# Ranking minibinder variants against an HNH domain-containing protein

Target, an HNH domain-containing protein from Actinomycetes: MTISDHDAITVDTLAGPQSPDGVVIRSDLLPPGTHGSNLRGIVDRRVWDALRLPICATAGNRCEICGDEVIRNGRPGRPDCHEKWVFEFPGQRPTQRLRRLIALCPGCHQVQHSGLARVKGLEHEVVERLCRLNRWSRSRAESDLDRSSDRCRYLDRFDWDLDLSALSDRLVIHGYPAMRIPAADRARLGNSFFGLPPHCESEAY

Starting binder: MKRRSRLFWNAYSFASPEQVFLYLETSPGFRKQFSRYLAKHGVTLEQVLEIRKKHGDDFPATKEEVLDLVENQ

This is the structural model for those sequences.
């Protein structure tokens, strides 16, 4: 199944009823060609913590999709931080652009990684969450996972430039002042190319 | 054992070499980007596949180990 024009960009859903078709959450599988060179995979722990912790704090340590507090070991905990991407073709150039970072509870984060959940024997949890949050039948949830897989295969046909300009005030990419990494360079850059601007160094705790 | 010092594998966020080789078989996009990653380190995809063929489940855990095997081939 090909991605239609209205599905050409990742469905951007947050907790709440603002989606035109009532969809609260979908599985946004990333093409395997981007694995290892998405944001989390290319920065070190210090830089990642500096990016993710403000996101979780701004979300009040709640999931931005379902609104739930995160509980870890019986105590309030911090959500996971997930990358929301847009896959687009400005000027016929395939571009994977970071839209934002989003705080997710483990369950909503697992929906984003439905392929991994399947390998781990946990796909039934993904289906249950899709049914509950979107008010979908099991059949519709399973069909949407097929859509997600088809979309993933389609996106994997392209060689994606990486656009991190959404983080221009919080991340430095040495040698790339426009915050855009050509597809040919993505897998070759090490984490030493990524740092914090001077005004953010004191916030890296 | 966590392979955090394994630059070779950590760049792809996978837990195991098996997942890497599955994607090399099934994903043209992954194959292209992984080849670029290998080229940064002076390694060809063919060399990695030959090492896998010889070593099977004993495939090296670190970049240094892979490079050593490439040089000794």
């Amino acid at each position: 199944m090909t991605i239609s024009d209205h599905d050409a960009i990742t469905v951007d859903t947050l907790a709440g009823p603002q989606s035109p078709d009532g969809v609260v959450i979908r599985s946004d599988l990333l093409p395997p060609g981007t694995h290892g060179s998405n944001l989390r995979g290319i920065v070190d722990r210090r830089v990642w913590d500096a990016l993710r912790l403000p996101i979780c704090a701004t979300a009040g340590n709640r999931c931005e999709i379902c609104g739930d507090e995160v509980i870890r070991n019986g105590r309030p905990g911090r959500p996971d931080c997930h990358e929301k991407w847009v896959f687009e073709f400005p000027g016929q150039r395939p571009t994977q652009r970071l839209r934002r970072l989003i705080a997710l509870c483990p369950g909503c984060h697992q929906v984003q990684h439905s392929g991994l959940a399947r390998v781990k024997g946990l796909e039934h949890e993904v289906v249950e969450r899709l049914c509950r949050l979107n008010r979908w039948s099991r059949s519709r949830a399973e069909s949407d996972l097929d859509r997600s897989s088809d979309r993933c295969r389609y996106l994997d046909r392209f060689d994606w430039d990486l656009d991190l300009s959404a983080l221009s005030d919080r991340l430095v990419i040495h040698g790339y002042p426009a915050m855009r990494i050509p597809a040919a360079d993505r897998a070759r850059l090490g984490n030493s190319f990524f740092g914090l601007p001077p005004h953010c160094e004191s916030e890296a705790y | 054992m966590k392979r955090r010092s394994r630059l070779f594998w950590n760049a792809y966020s996978f837990a195991s070499p098996e997942q890497v080789f599955l994607y090399l078989e099934t994903s043209p996009g992954f194959r292209k980007q992984f080849s670029r990653y290998l080229a940064k380190h002076g390694v060809t995809l063919e060399q990695v596949l030959e090492i896998r063929k010889k070593h099977g489940d004993d495939f090296p855990a670190t970049k240094e180990e892979v490079l050593d095997l490439v040089e000794n081939q």

All structures and binding outcomes here are computed predictions rather than measurements.

## The edge near target His35 and Gly36

Q: Binder Ala15 sits in a loop, with no steady target contact. Is the Ala15→Leu variant a weaker or stronger partner than the starting design?

A: Stronger, by prediction, and it becomes the current lead. Leu15 only grazes target His35, and the binder shifts position. So light a touch does not explain the gain.

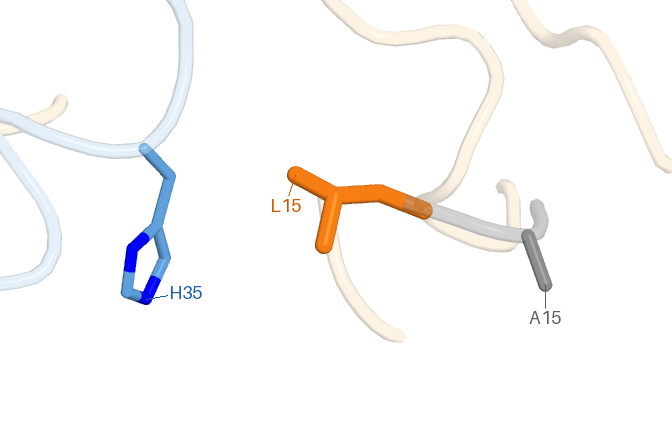
Ala15→Leu beside target His35, with the old side chain gray, the new one orange and the target blue. In every panel, a dashed line is a polar contact in that particular model; the text goes by what most predictions agree on, which may be fewer bonds.

Q: Binder Ala11, in helix 1, brushes target Gly36 and Gly41. Is the interaction likely to be reinforced by Ala11→Lys?

A: Yes, it is predicted to be reinforced, and the swap is kept. Lys11 hydrogen-bonds to the target backbone at Gly36 and Leu189 and rests against Gly36 and Ala187. Binder Phe14 replaces Tyr12 against target Gly36. Lysine's long, amine-tipped chain probably reaches backbone carbonyls that alanine cannot.

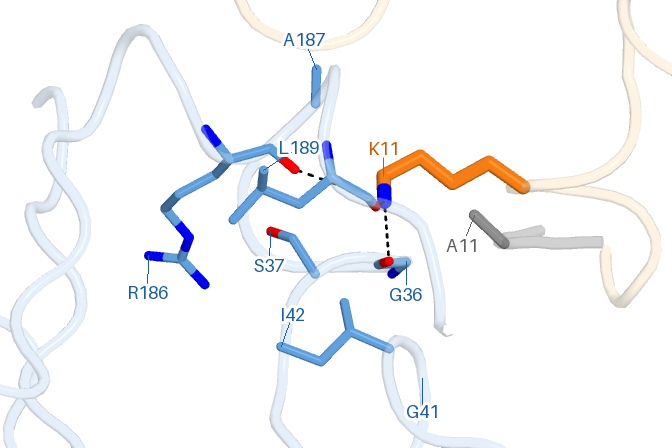
Ala11→Lys among target residues including Gly36, Ala187 and Leu189.

## Helix 3 along target Asp159 and Ala183 to Arg188

Q: Binder Arg36, in helix 3, forms a salt bridge with target Asp159, hydrogen-bonds to the Ala183 backbone and lies against Ala184. Is binding impaired or enhanced by Arg36→Lys?

A: Predicted binding is severely impaired, so Arg36 stays. Lys36 holds no steady contact. Binder Lys32 gains a salt bridge to target Asp159, but binder Gln33 and Gly29 lose hydrogen bonds to target Asp159 and Asp156, respectively. Positive charge alone seems insufficient without arginine's longer reach and branched, hydrogen-bonding tip.

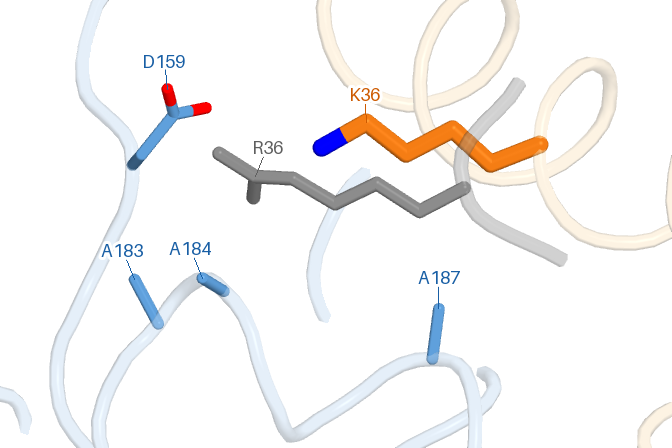
Arg36→Lys with target Asp159, Ala183, Ala184 and Ala187.

Q: One turn along, binder Lys40 leans on target Arg188 and hydrogen-bonds to its backbone. Suppose Lys40→Leu is introduced. What happens to binding?

A: It is expected to improve, and Leu40 joins the current lead. Leucine nestles against target Ala187 and Arg188, although position 40 loses its hydrogen bond and binder Gly29 loses its bond to the backbone of target Asp156. A nonpolar side chain plausibly suits alanine's methyl group and arginine's hydrocarbon stem, and avoids pairing two positive charges.

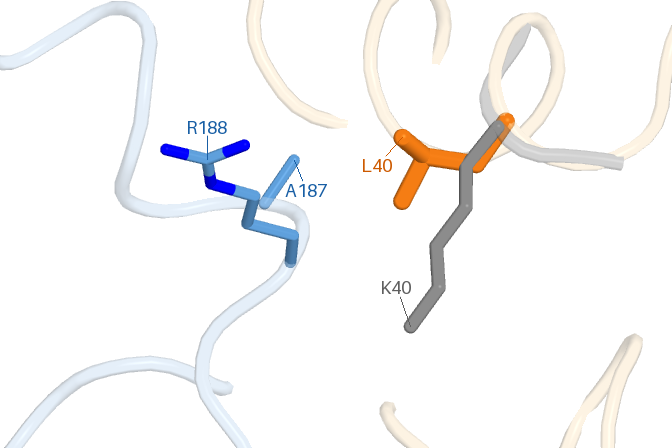
Lys40→Leu next to target Ala187 and Arg188.

## Around target Pro32 and Asp156

Q: Binder Ser27, in a loop, touches target Pro32 and hydrogen-bonds to Asp156, while binder Glu71, in helix 5, has no steady target contact. Is Ser27→Met + Glu71→Asp an upgrade?

A: Yes, a predicted upgrade, and both swaps carry forward. Met27 lies across target Pro32, Arg153 and Asp156, while Asp71 makes no lasting contact. Binder Gly29 regains its backbone bond to target Asp156, binder Phe30 adds one to the same residue, and binder Lys11 bonds to the backbone of target Ala187. Binder Phe14 and Tyr23 let go of target Gly36 and His35, respectively. Methionine's broader packing is a plausible cause, but neither swap is tested alone.

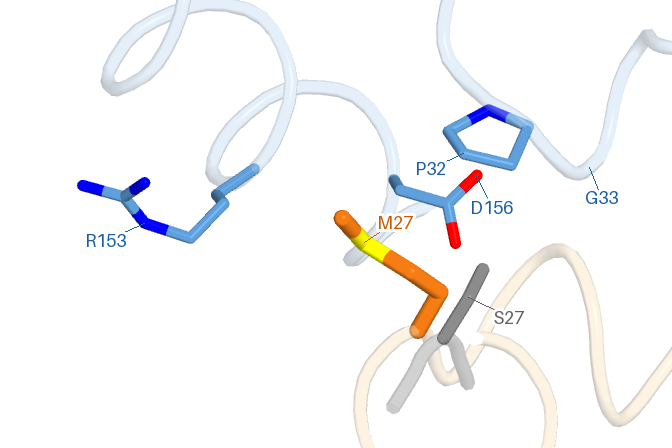
Ser27→Met with target Pro32, Gly33, Arg153 and Asp156.

Q: Binder Gly29, early in helix 3, hydrogen-bonds through its backbone to target Asp156. Would the Gly29→His variant be a stronger or weaker candidate?

A: Far weaker, according to the model, and the current lead stands. No reliable binding arrangement emerges. The two backbones may approach too closely to admit a ring.

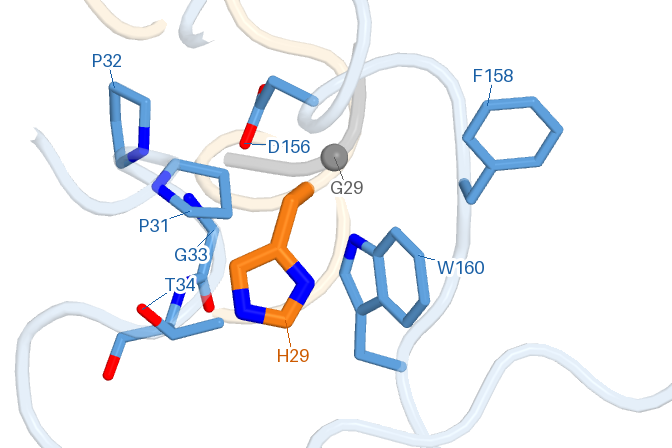
Gly29→His overlaid on the earlier design's pose, near target Pro32, Gly33, Asp156 and Phe158.

Q: Binder Phe30, in helix 3, rests on target Pro32 and bonds through its backbone to Asp156. Is the Phe30→Ala variant a weaker or stronger partner?

A: Much weaker in the prediction, so Phe30 stays. The model cannot place this binder with confidence. Aromatic rings fit well against proline, and a methyl group probably covers too little of it.

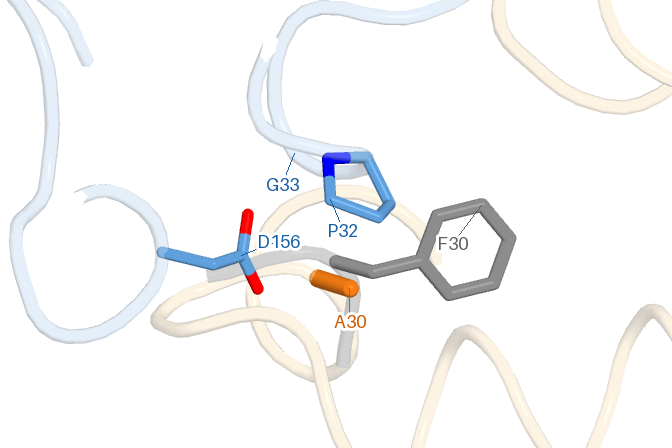
Phe30→Ala overlaid on the earlier design's pose, with target Pro32, Gly33 and Asp156.

Q: Is the interaction likely to be reinforced by Phe30→Ser, which trades the same ring on target Pro32 for a small polar group?

A: No, it is predicted to be badly undermined, and the swap is dropped. The binder's position becomes uncertain, suggesting that a hydroxyl cannot replace the ring's packing surface.

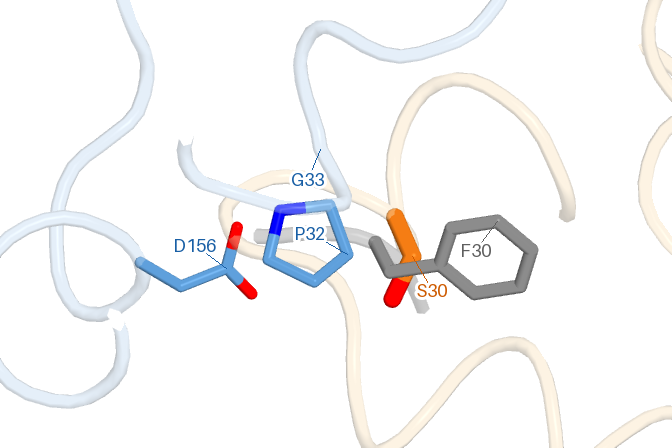
Phe30→Ser superimposed on the earlier design's pose, beside target Pro32, Gly33 and Asp156.

Q: Is binding impaired or enhanced by Gly29→Asp, at the binder's backbone link to target Asp156?

A: Modelled binding is heavily impaired, so Gly29 remains. No convincing complex is found. Repulsion from target Asp156 could contribute, but crowding would explain the histidine result too.

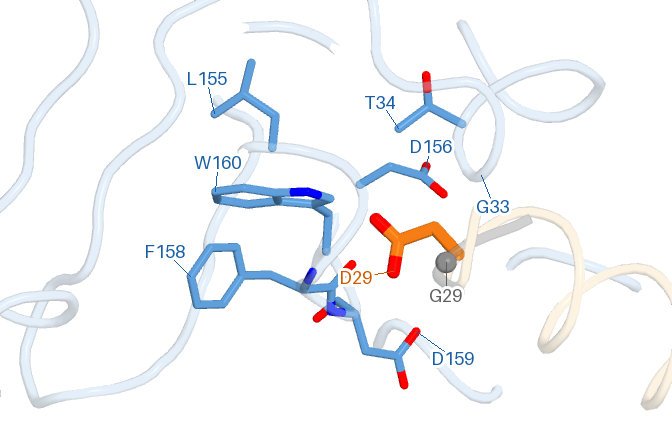
Gly29→Asp overlaid on the earlier design's pose, near target Gly33, Asp156 and Asp159.

## The contact faces of helices 1 and 3

Q: Binder Arg36 still engages target Asp159, Ala183 and Ala184. Suppose Arg36→Ile is introduced. What happens to binding?

A: It is expected to weaken, and the current lead is unchanged. Ile36 touches target Ala187 instead. Binder Lys32 gains a salt bridge to target Asp159, but binder Gln33 and Lys11 lose their bonds to target Asp159 and Ala187, respectively. Like lysine, isoleucine apparently cannot sustain arginine's polar network.

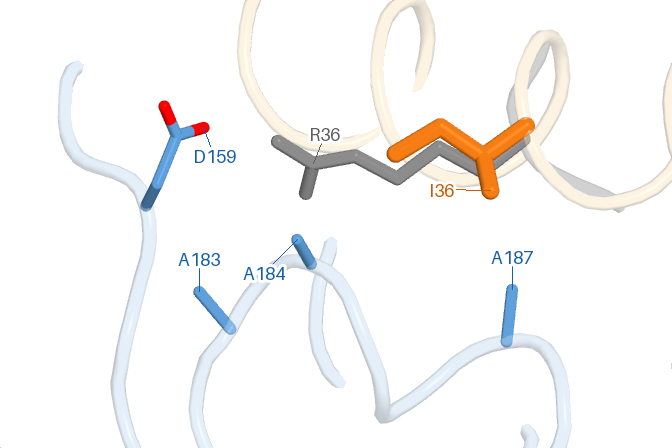
Arg36→Ile with target Asp159, Ala183, Ala184 and Ala187.

Q: Binder Tyr12, in helix 1, only skims target His35. Is Tyr12→Ser an upgrade?

A: No, a predicted downgrade, and it is not kept. The binder shifts: Ser12 grazes target Phe194 and Leu196, and binder Trp9 and Ser13 also meet Phe194. Binder Lys11 loses its hold on target Gly36 and its bond to Ala187. Tyrosine's bulk may help position helix 1, since its own contact explains little.

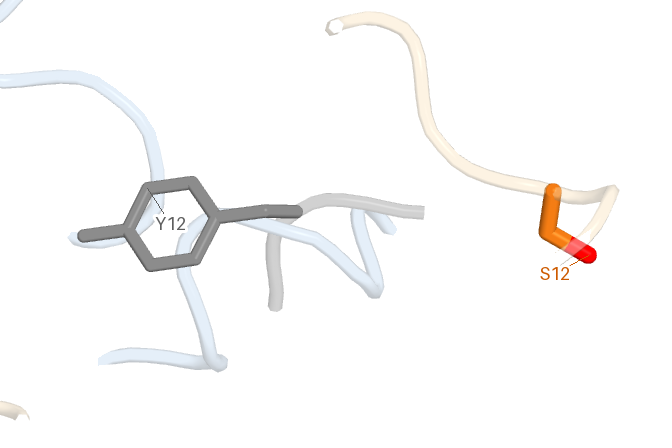
Tyr12→Ser, with the old binder overlaid on the new pose and no target residue close enough to draw.

Q: Binder Gln33, in helix 3, hydrogen-bonds to target Asp159 and the Ala183 backbone. Would the Gln33→Lys variant be a stronger or weaker candidate?

A: Far weaker, as computed, so Gln33 stays. The model settles on no dependable placement. Lysine could in principle pair with aspartate, but it may miss the amide's bonding geometry and add too much positive charge between binder Lys32 and Arg36.

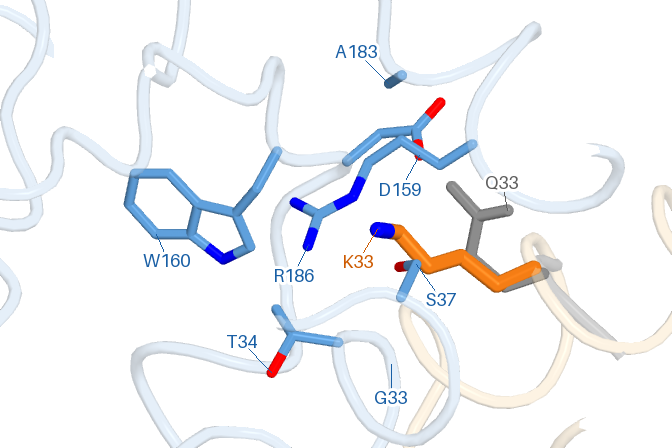
Gln33→Lys overlaid on the earlier design's pose, near target Asp159, Trp160, Ala183 and Arg186.

Q: Tyr12→Ala removes the binder ring that skims target His35. Is this variant a weaker or stronger partner?

A: Weaker, by prediction, so Tyr12 remains. Ala12 has no steady contact, and the binder moves, bringing its Phe30 and Phe34 against target Phe193. Binder Lys11 loses the same contacts as with serine, which supports an indirect role for tyrosine.

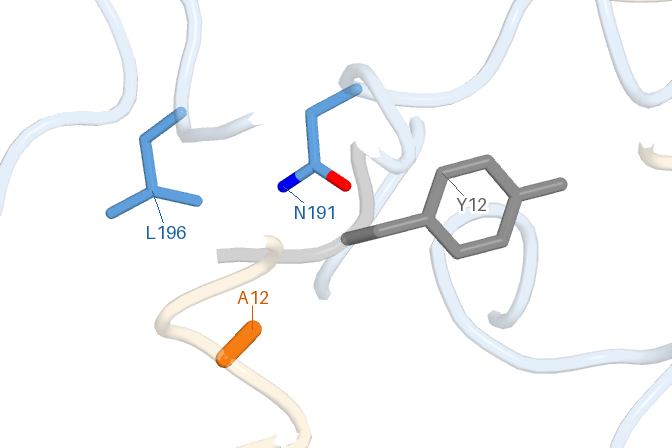
Tyr12→Ala, with the old binder overlaid on the new pose, near target Asn191 and Leu196.

## Helices 2 and 3 beside target Pro32 and Asp156

Q: Is the interaction likely to be reinforced by Phe30→Thr, which puts a branched side chain where the binder's ring meets target Pro32?

A: No, the model has it sharply undermined, and Phe30 is retained. No trustworthy complex results. Like alanine and serine, threonine is probably too small to stand in for the ring.

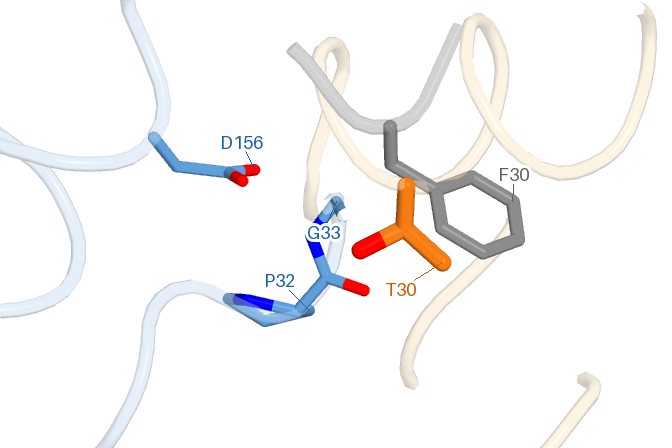
Phe30→Thr with target Pro32, Gly33 and Asp156.

Q: Binder Tyr23, in helix 2, also presses on target Pro32. Is binding impaired or enhanced by Tyr23→Val?

A: Predicted binding is greatly impaired, and the swap is discarded. Where this binder sits is unresolved. Valine is nonpolar but likely too short to cover the proline as tyrosine does.

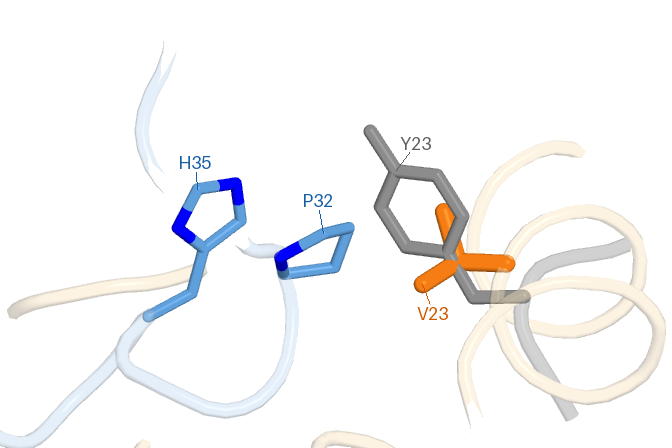
Tyr23→Val overlaid on the earlier design's pose, with target Pro32 and His35.

Q: Suppose Gly29→Lys is introduced where the binder's backbone bonds to target Asp156. What happens to binding?

A: It is expected to weaken drastically, so the current lead holds. The binder has no well-defined placement. Histidine, aspartate and lysine all fare poorly, pointing to limited room or a backbone shape that needs glycine, more than to charge.

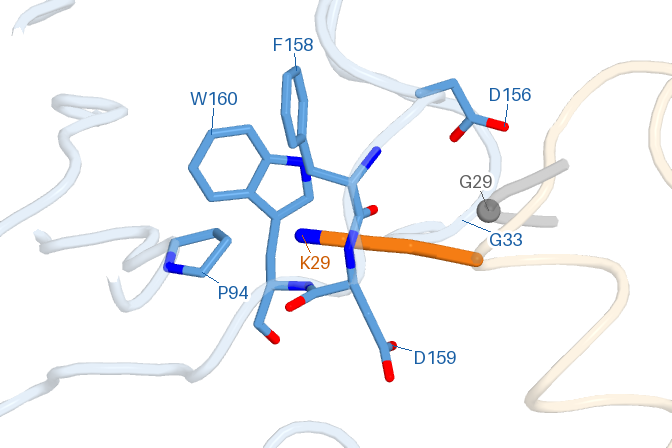
Gly29→Lys overlaid on the earlier design's pose, near target Asp156, Phe158, Asp159 and Trp160.

## What this target wants from a binder

The best design carries Ala11→Lys + Ala15→Leu + Ser27→Met + Lys40→Leu + Glu71→Asp. It ranks far above the start, with a confidently predicted interface.

Final binder: MKRRSRLFWNKYSFLSPEQVFLYLETMPGFRKQFSRYLALHGVTLEQVLEIRKKHGDDFPATKEEVLDLVDNQ

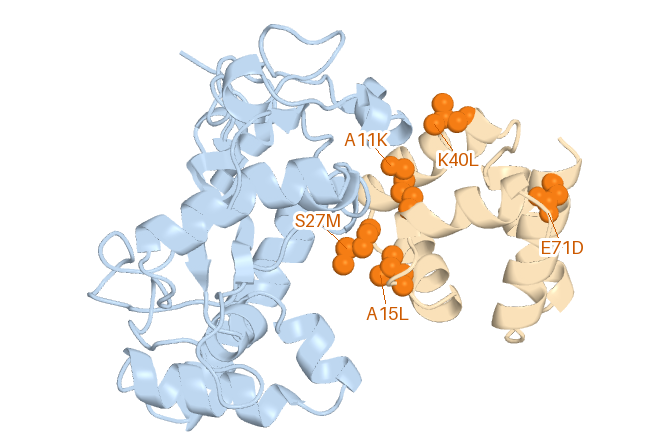
The final complex, with the target pale blue, the binder pale orange and side chains that differ from the start as orange spheres.

The predictions favor aromatic rings at binder positions 23 and 30 against target Pro32, with Gly29 allowing a close backbone approach to target Asp156. Binder Met27 extends this patch, though it is tested only alongside Asp71. At target Asp159 and Ala183, they favor the hydrogen-bonding shapes of binder Gln33 and Arg36. On the flanks, they prefer binder Lys11 reaching the target backbone and nonpolar Leu40 against target Ala187 and Arg188. Binder Tyr12 and Leu15 are also preferred, despite little direct contact.

The predictions argue against shrinking the binder's rings at 12, 23 or 30, adding a side chain at 29, replacing Arg36, or choosing lysine at 33 simply because an aspartate lies opposite.